The target is a type II toxin-antitoxin system RelE/ParE family toxin from Candidatus Aeolococcaceae.

Target sequence: MRLLWSERALVDLGRAAEWSISQAEAVVNAMTWMAETGFSLGRHVAGAEDLYWPAPPLGVFYRVESETMHVLRVIDVRRRREPW

Starting binder: DEALIEFNPGGGSQAKIVLSEDNRVFLDFESDTFEVSPKIKREDYRLLRSAVLEAFRIYKEELKKKGASEDEIESLTSFIVKVILSIARAAKNN

Here is the predicted structure of the unmutated complex.
């Protein structure tokens, strides 16, 4: 499965790497593994087609379409006031 | 002097980012080099990150106009992820 990152997800990843390179790398490794194996392990977000994968303190929003995994957002879950 | 951030992303390709003395950013994919605007200061990780992402946006659009495959776009995106992590590491060590 192809792995693509939205421009916003790349910004998110860069911000995460500012605080923790190792946590940003963990996100990249998890998404790469899912794309390589074809095992999408995220859970559906209620009311949306988005999938969510927890990688505390980060969370990953993505979609799978036509053999392509699209990373949409990489959020810092410690920002509870902005749940997306 | 130029600041050069080099890394091997795996798969046999070498990639680099070059900052010129006037803080212009170049992205080199072994076979292509292009200049990115705006200029950035070397000591500012956030500005360098922004310049790399702008380079990615511009280059992705040009590849799509030339009829690049989805596999080529994936390769570019994978490289940009590695570049982001590399400049974060380089900035931390600086």

Every structure and outcome here is a computed prediction, and none has been measured at the bench.

The first design changes the starting binder by Y45L, L53F and I73M. Y45 hydrogen-bonds to the backbone of target G14 and rests on target E18, L53 covers target L10 and V11, and I73 only grazes target L4. Predicted affinity falls sharply, and the model cannot place the binder reliably. The lost hydroxyl or the bulkier ring at 53 could be responsible, but the changes cannot be separated. The starting binder remains the template.

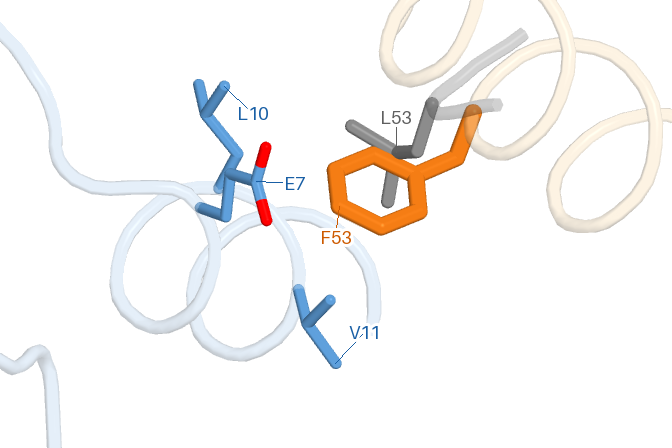
L53F beside target E7, L10 and V11, with the old side chain gray, the new one orange and target residues blue. Dashes in these pictures mark polar contacts in a single prediction; the description keeps to bonds found in a majority of the models.

Next is V81L, in the binder's second helix, where valine nestles against target W5, L13 and V28. This design comes out far behind in the prediction. Leucine keeps target W5 but trades the other partners for target L10, which also gains contact with binder T77 and loses binder I84. The longer side chain probably fits this hydrophobic patch less well than compact valine.

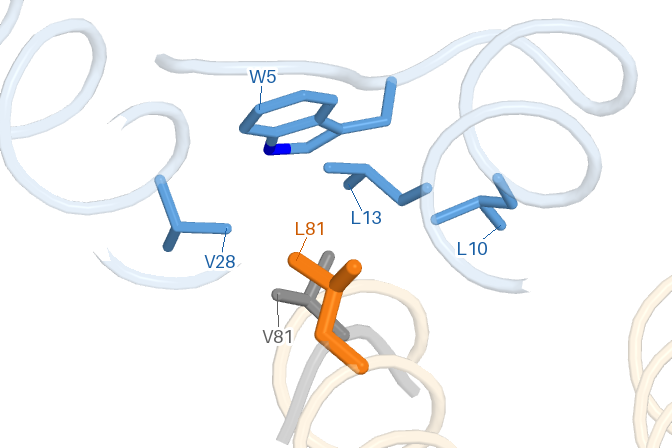
V81L among target W5, L10, L13 and V28.

R46K replaces a first-helix arginine that lies against target E18 and forms a salt bridge with it. Predicted affinity is essentially unchanged, and arginine stays. Lysine still touches target E18 without the bridge, while binder I84 leaves target L10, so neither lost interaction seems essential.

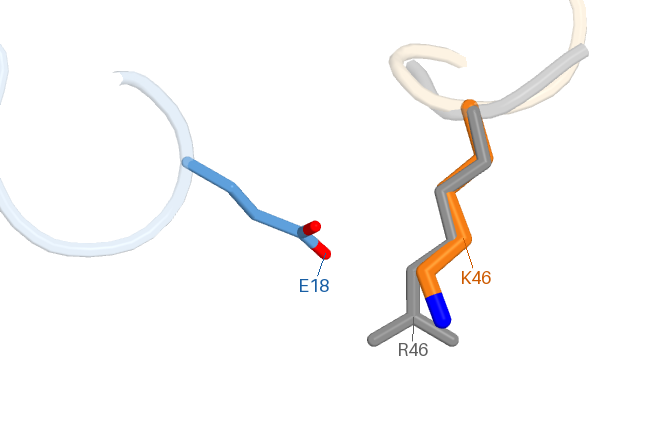
R46K next to target E18.

Y45F, D71A and A88V come together. Y45 bonds to the target G14 backbone, D71 pairs with target R2, and A88 sits against target A17 and I21. The result is a much poorer predicted binder, with no dependable pose. Removing polar interactions and crowding the alanine's space are both plausible causes.

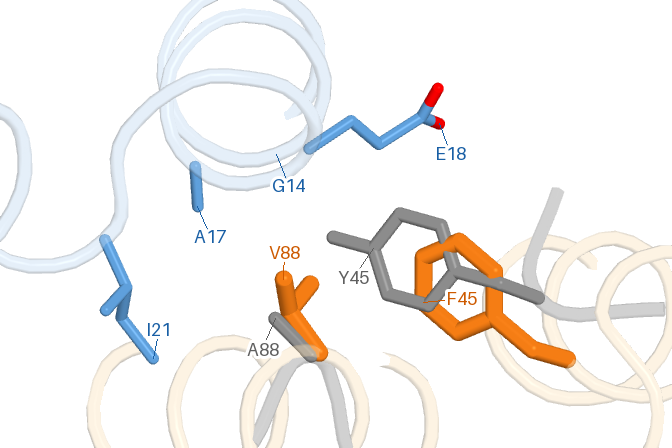
A88V and Y45F with target G14, A17, E18 and I21.

E74R reverses the charge of a second-helix residue that lies along target R2 and L4 and hydrogen-bonds to the backbone of target L3. It is predicted to weaken binding severely. No trustworthy complex emerges, though a long, positive side chain would probably sit badly beside target R2.

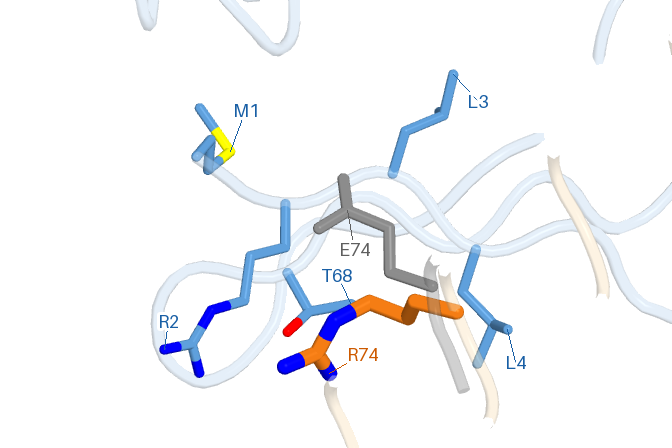
E74R near target R2, L3 and L4.

Further along that helix, I84Y replaces an isoleucine touching target L10. By the model, this design is far less likely to bind. Its placement is uncertain, so I can only infer that a large ring with a polar tip is hard to accommodate against the target helix.

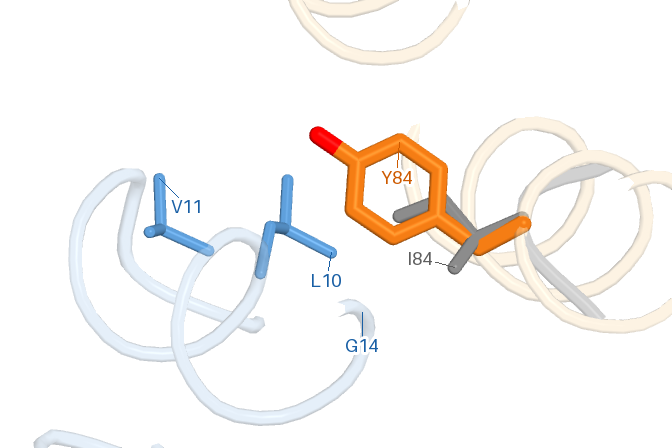
I84Y with target L10, V11 and G14.

R49E alters a well-connected arginine, which leans on target G14 and R15, bonds to that glycine's backbone and forms a salt bridge with target E18. Predicted affinity falls. The glutamate now sits close to target E18, and the binder's Y45 and R46 stop packing there, with Y45 also losing its hydrogen bond. Repulsion between the acids likely unsettles the neighborhood.

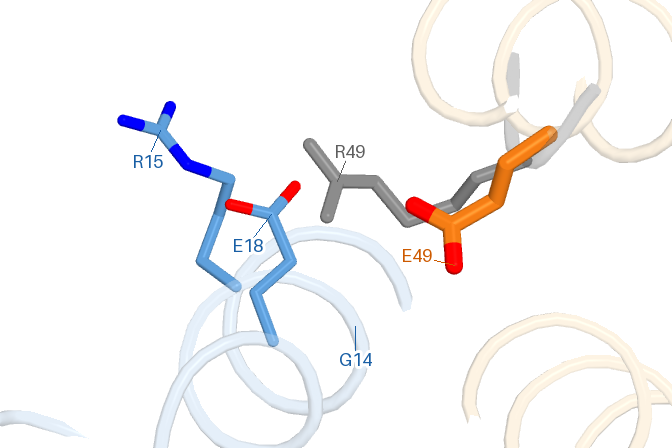
R49E facing target G14, R15 and E18.

With T77W, a threonine resting on target W5 becomes a tryptophan. The design lands far behind the template in the prediction. There is no reliable pose to inspect, but the space beside the target strand may be too tight for an indole.

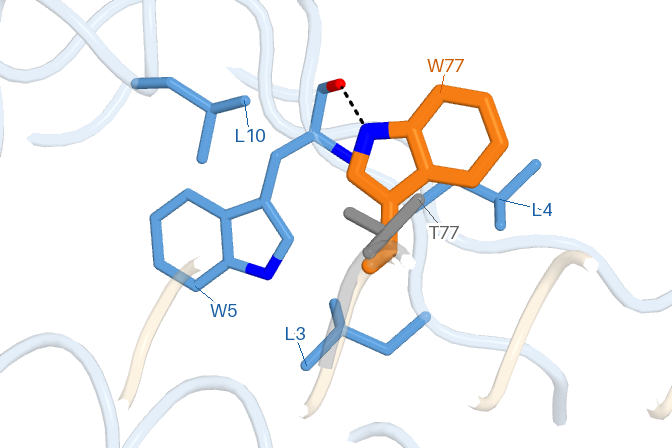
T77W alongside target L3, L4, W5 and L10.

Another design combines L53A, F56N and E74D. L53 and F56 share target L10, L53 also reaches target V11, and E74 holds the target strand from R2 to L4. Predicted affinity drops steeply, and the model finds no convincing arrangement. Less hydrophobic cover and a shorter acid could each contribute.

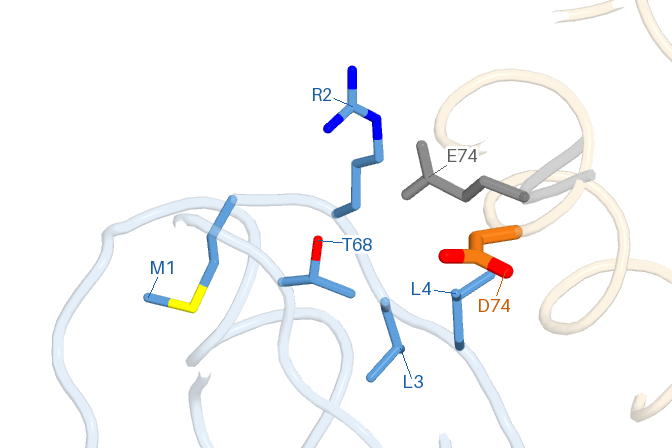
E74D laid onto the earlier design's pose, near target R2, L3 and L4.

K60D, E74L and L85I involve, respectively, a salt bridge to target E7, the hydrogen bond to target L3 and a contact with target E25. Together they are predicted to weaken binding greatly. D60 has no stable partner, L74 keeps its packing without the hydrogen bond, and I85 still meets target E25. Binder E70 also stops packing against target R2. The polar losses are reasonable suspects, though none is isolated.

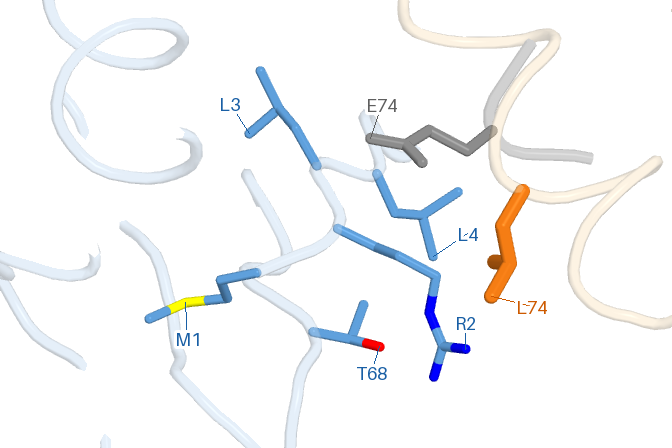
E74L with target R2, L3 and L4.

F56V, R57N and K60I all fall in the first helix, where F56 touches target L10 while R57 and K60 engage target E7. This is a far poorer predicted binder. N57 still reaches target E7, but V56 and I60 make no lasting contact, and binder R49 ends up near the similarly charged target R15. The shorter, neutral side chains probably sacrifice both reach and charge pairing.

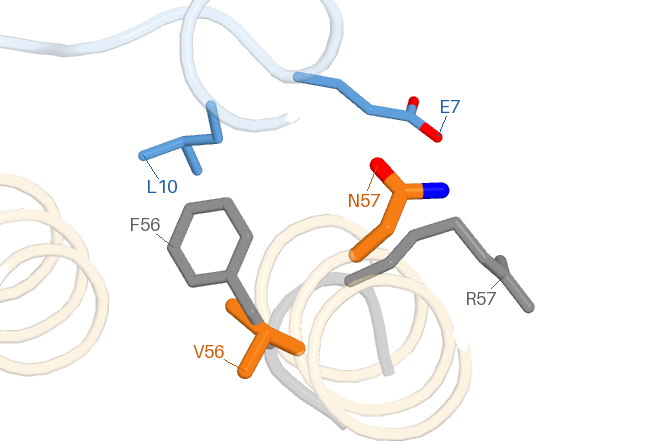
R57N and F56V beside target E7 and L10.

Next come A51G, L53I and T77S. A51 has no regular target partner, L53 lies over target L10 and V11, and T77 leans on target W5. The design comes out ahead in the prediction and becomes the template, carrying all three changes forward. I53 keeps the same partners and S77 hydrogen-bonds to the backbone of target W5, although binder A88 leaves target A17 and binder R49 approaches target R15. A small polar residue suiting the strand would fit the tryptophan result too, but serine cannot be credited alone.

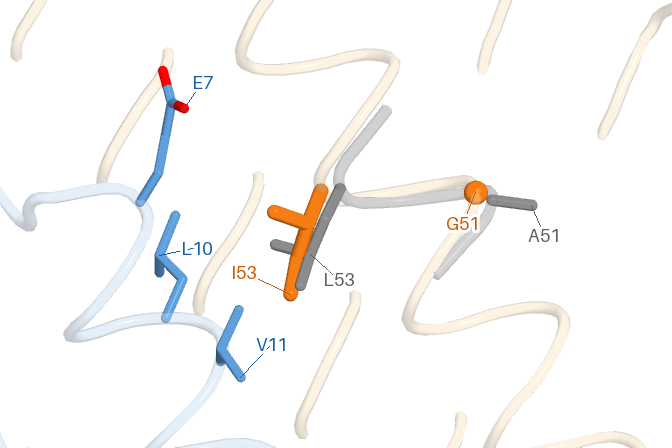
L53I and A51G with target E7, L10 and V11.

On this template, Y45F, R49P and E70N replace the residues bonding to the target G14 backbone and an acid paired with target R2. The model makes binding much less likely. F45 and N70 disengage, P49 rests on target G14 and E18, and the salt bridges from binder R42, R46 and R49 to that glutamate disappear. New contacts from binder S77, S78 and L85 evidently do not compensate. Proline may distort the helix, adding to the polar losses.

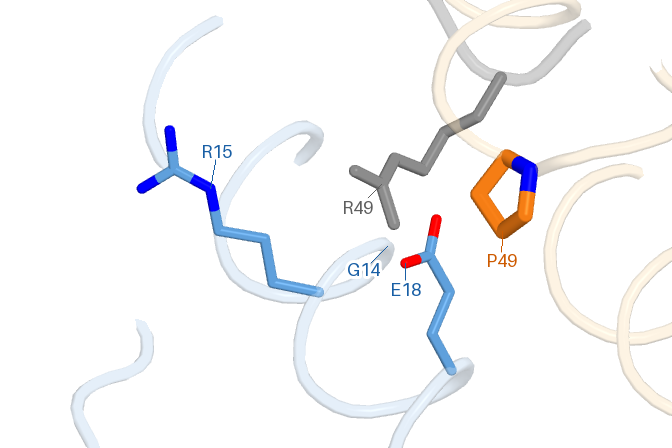
R49P by target G14, R15 and E18.

N23K changes a residue on the binder's third strand that has no sustained contact with the target. Predicted affinity rises substantially, and K23 joins the template. The lysine makes no steady contact either. Elsewhere, binder S77 now packs against target W5 and binder S78 bonds to the target L3 backbone, while binder R42, F56 and E70 lose interactions with target E18, E7 and R2, respectively. The binder may seat differently, but the contacts do not explain why.

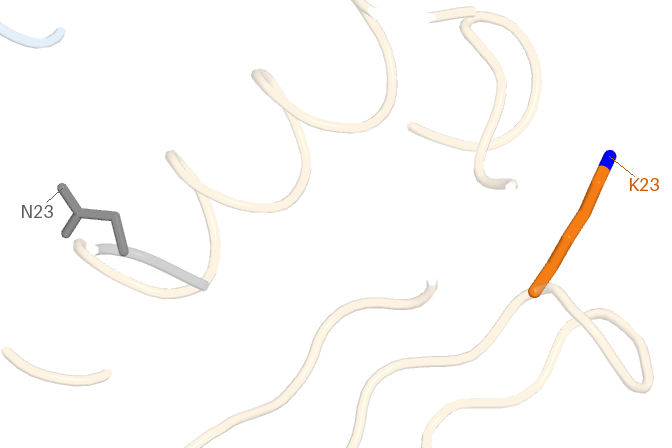
N23K, with the old binder laid onto the new pose and no target residue close enough to draw.

G12Y and F29L, both in loops, accompany I73L in the second helix; none of the original residues consistently touches the target. The prediction is about level, so the template stays. L73 brushes target L4 and the loop residues remain unengaged. Binder F56 gains packing with target E7, as do binder E70 and E74 with target R2, perhaps offsetting the loss of binder S78's hydrogen bond.

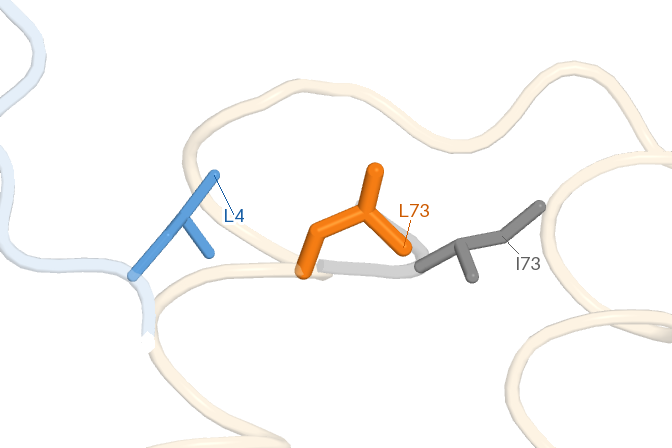
I73L near target L4.

R49V removes the arginine spanning target G14, R15 and E18. Predicted affinity holds about steady, and the change is not kept. Valine has no persistent target contact, while binder L85 gains one with target E25. Arginine thus looks dispensable here, possibly because repulsion from target R15 offsets its attraction to target E18. That suggests R49E suffers mainly from the added negative charge, although the templates differ.

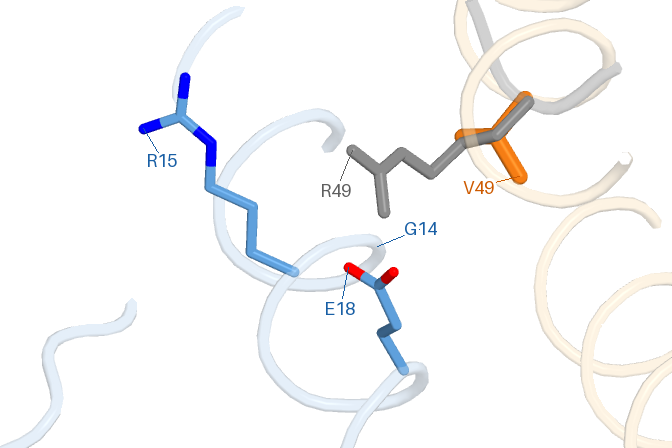
R49V opposite target G14, R15 and E18.

D32G affects the binder's fourth strand, at an aspartate with no stable target partner. The change is predicted to weaken binding markedly. Glycine has no partner either, yet binder S78 loses its hydrogen bond, and binder Y45 and S77 lose packing with target G14 and W5. Binder F56 and E70 gain contacts with target E7 and R2. A flexible glycine may loosen the supporting sheet, though the contacts cannot establish that.

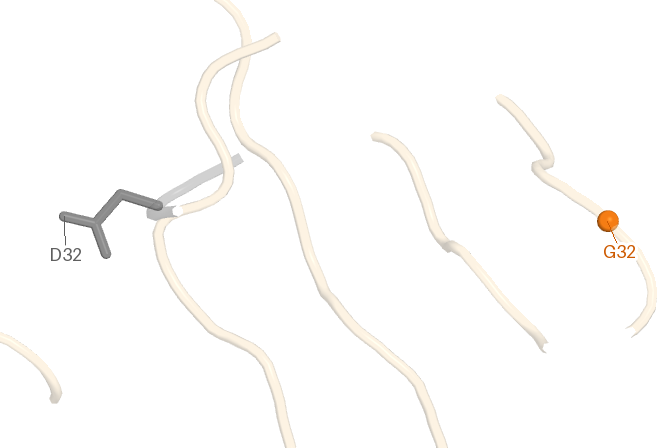
D32G, with the old binder laid onto the new pose and no target residue within drawing range.

E74T, S78E and L85N run along the second helix. E74 touches target L4, S78 bonds to the target L3 backbone, and L85 skims target A17, A24, E25 and V28. This design comes out behind in the prediction. T74 spreads over target R2, L3 and L4, E78 touches target L3 without the bond, and N85 stays peripheral, while binder A88 regains target A17. The missing hydrogen bond may contribute, but an earlier design loses it with little net effect.

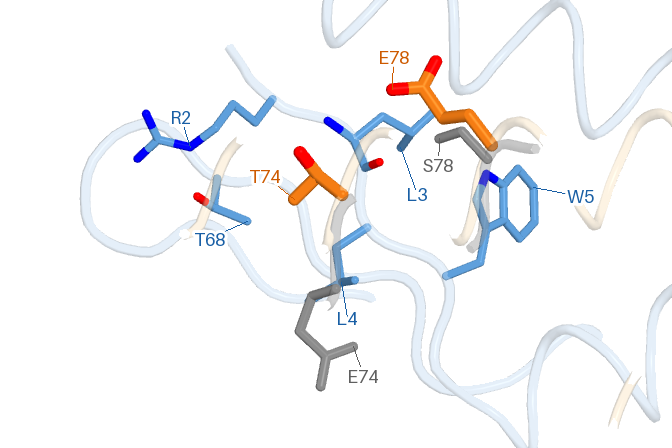
E74T and S78E along target R2, L3, L4 and W5.

F29L now appears alone, at a loop position without steady target contact. It is neither a better nor a poorer predicted binder, and the template is retained. L29 stays unengaged and binder R49 stops packing against target R15, consistent with that contact mattering little.

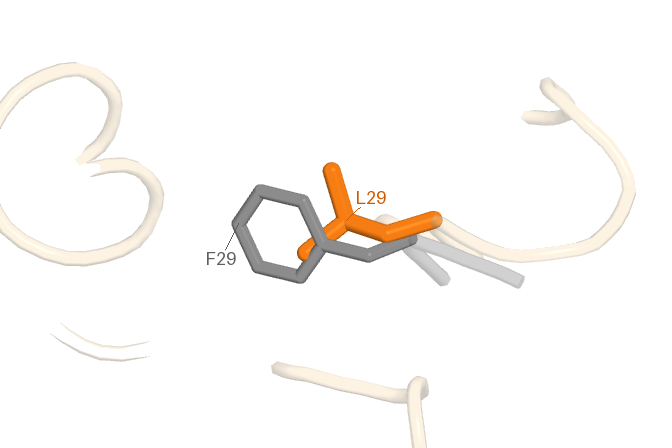
F29L, with no target residue near enough to show.

The best design overall carries N23K, A51G, L53I and T77S, and is a far better predicted binder than the start, with a confidently modelled interface.

Final sequence: DEALIEFNPGGGSQAKIVLSEDKRVFLDFESDTFEVSPKIKREDYRLLRSGVIEAFRIYKEELKKKGASEDEIESLSSFIVKVILSIARAAKNN

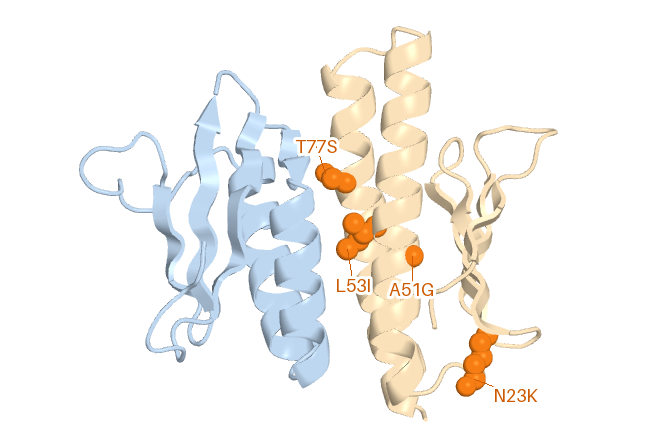
The whole final complex, with the target pale blue, the binder pale orange and side chains that differ from the start as orange spheres.

Against this target, the predictions favor two helices presenting a closely fitted hydrophobic center. Binder I53, F56 and I80 gather around target L10, and compact binder V81 meets target W5, L13 and V28. Along the target strand, they favor small polar side chains, with binder S77 and S78 bonding to the backbone of target W5 and L3, and binder E74 retained against target L4.

Around that center, the favored design answers the target's acids with positive side chains: binder R57 and K60 at target E7, binder R46 and R49 at target E18, and binder R89 at target E25. Binder Y45 bonds to target G14, while binder A88, R89 and K92 cover target I21. Position 46 tolerates lysine and position 49 valine.

The predictions argue against extra bulk at binder positions 77, 81 and 84, and against like-charge pairings from glutamate at 49 or arginine at 74. They also favor lysine at 23 and disfavor glycine at 32, so binder residues outside the interface deserve attention too.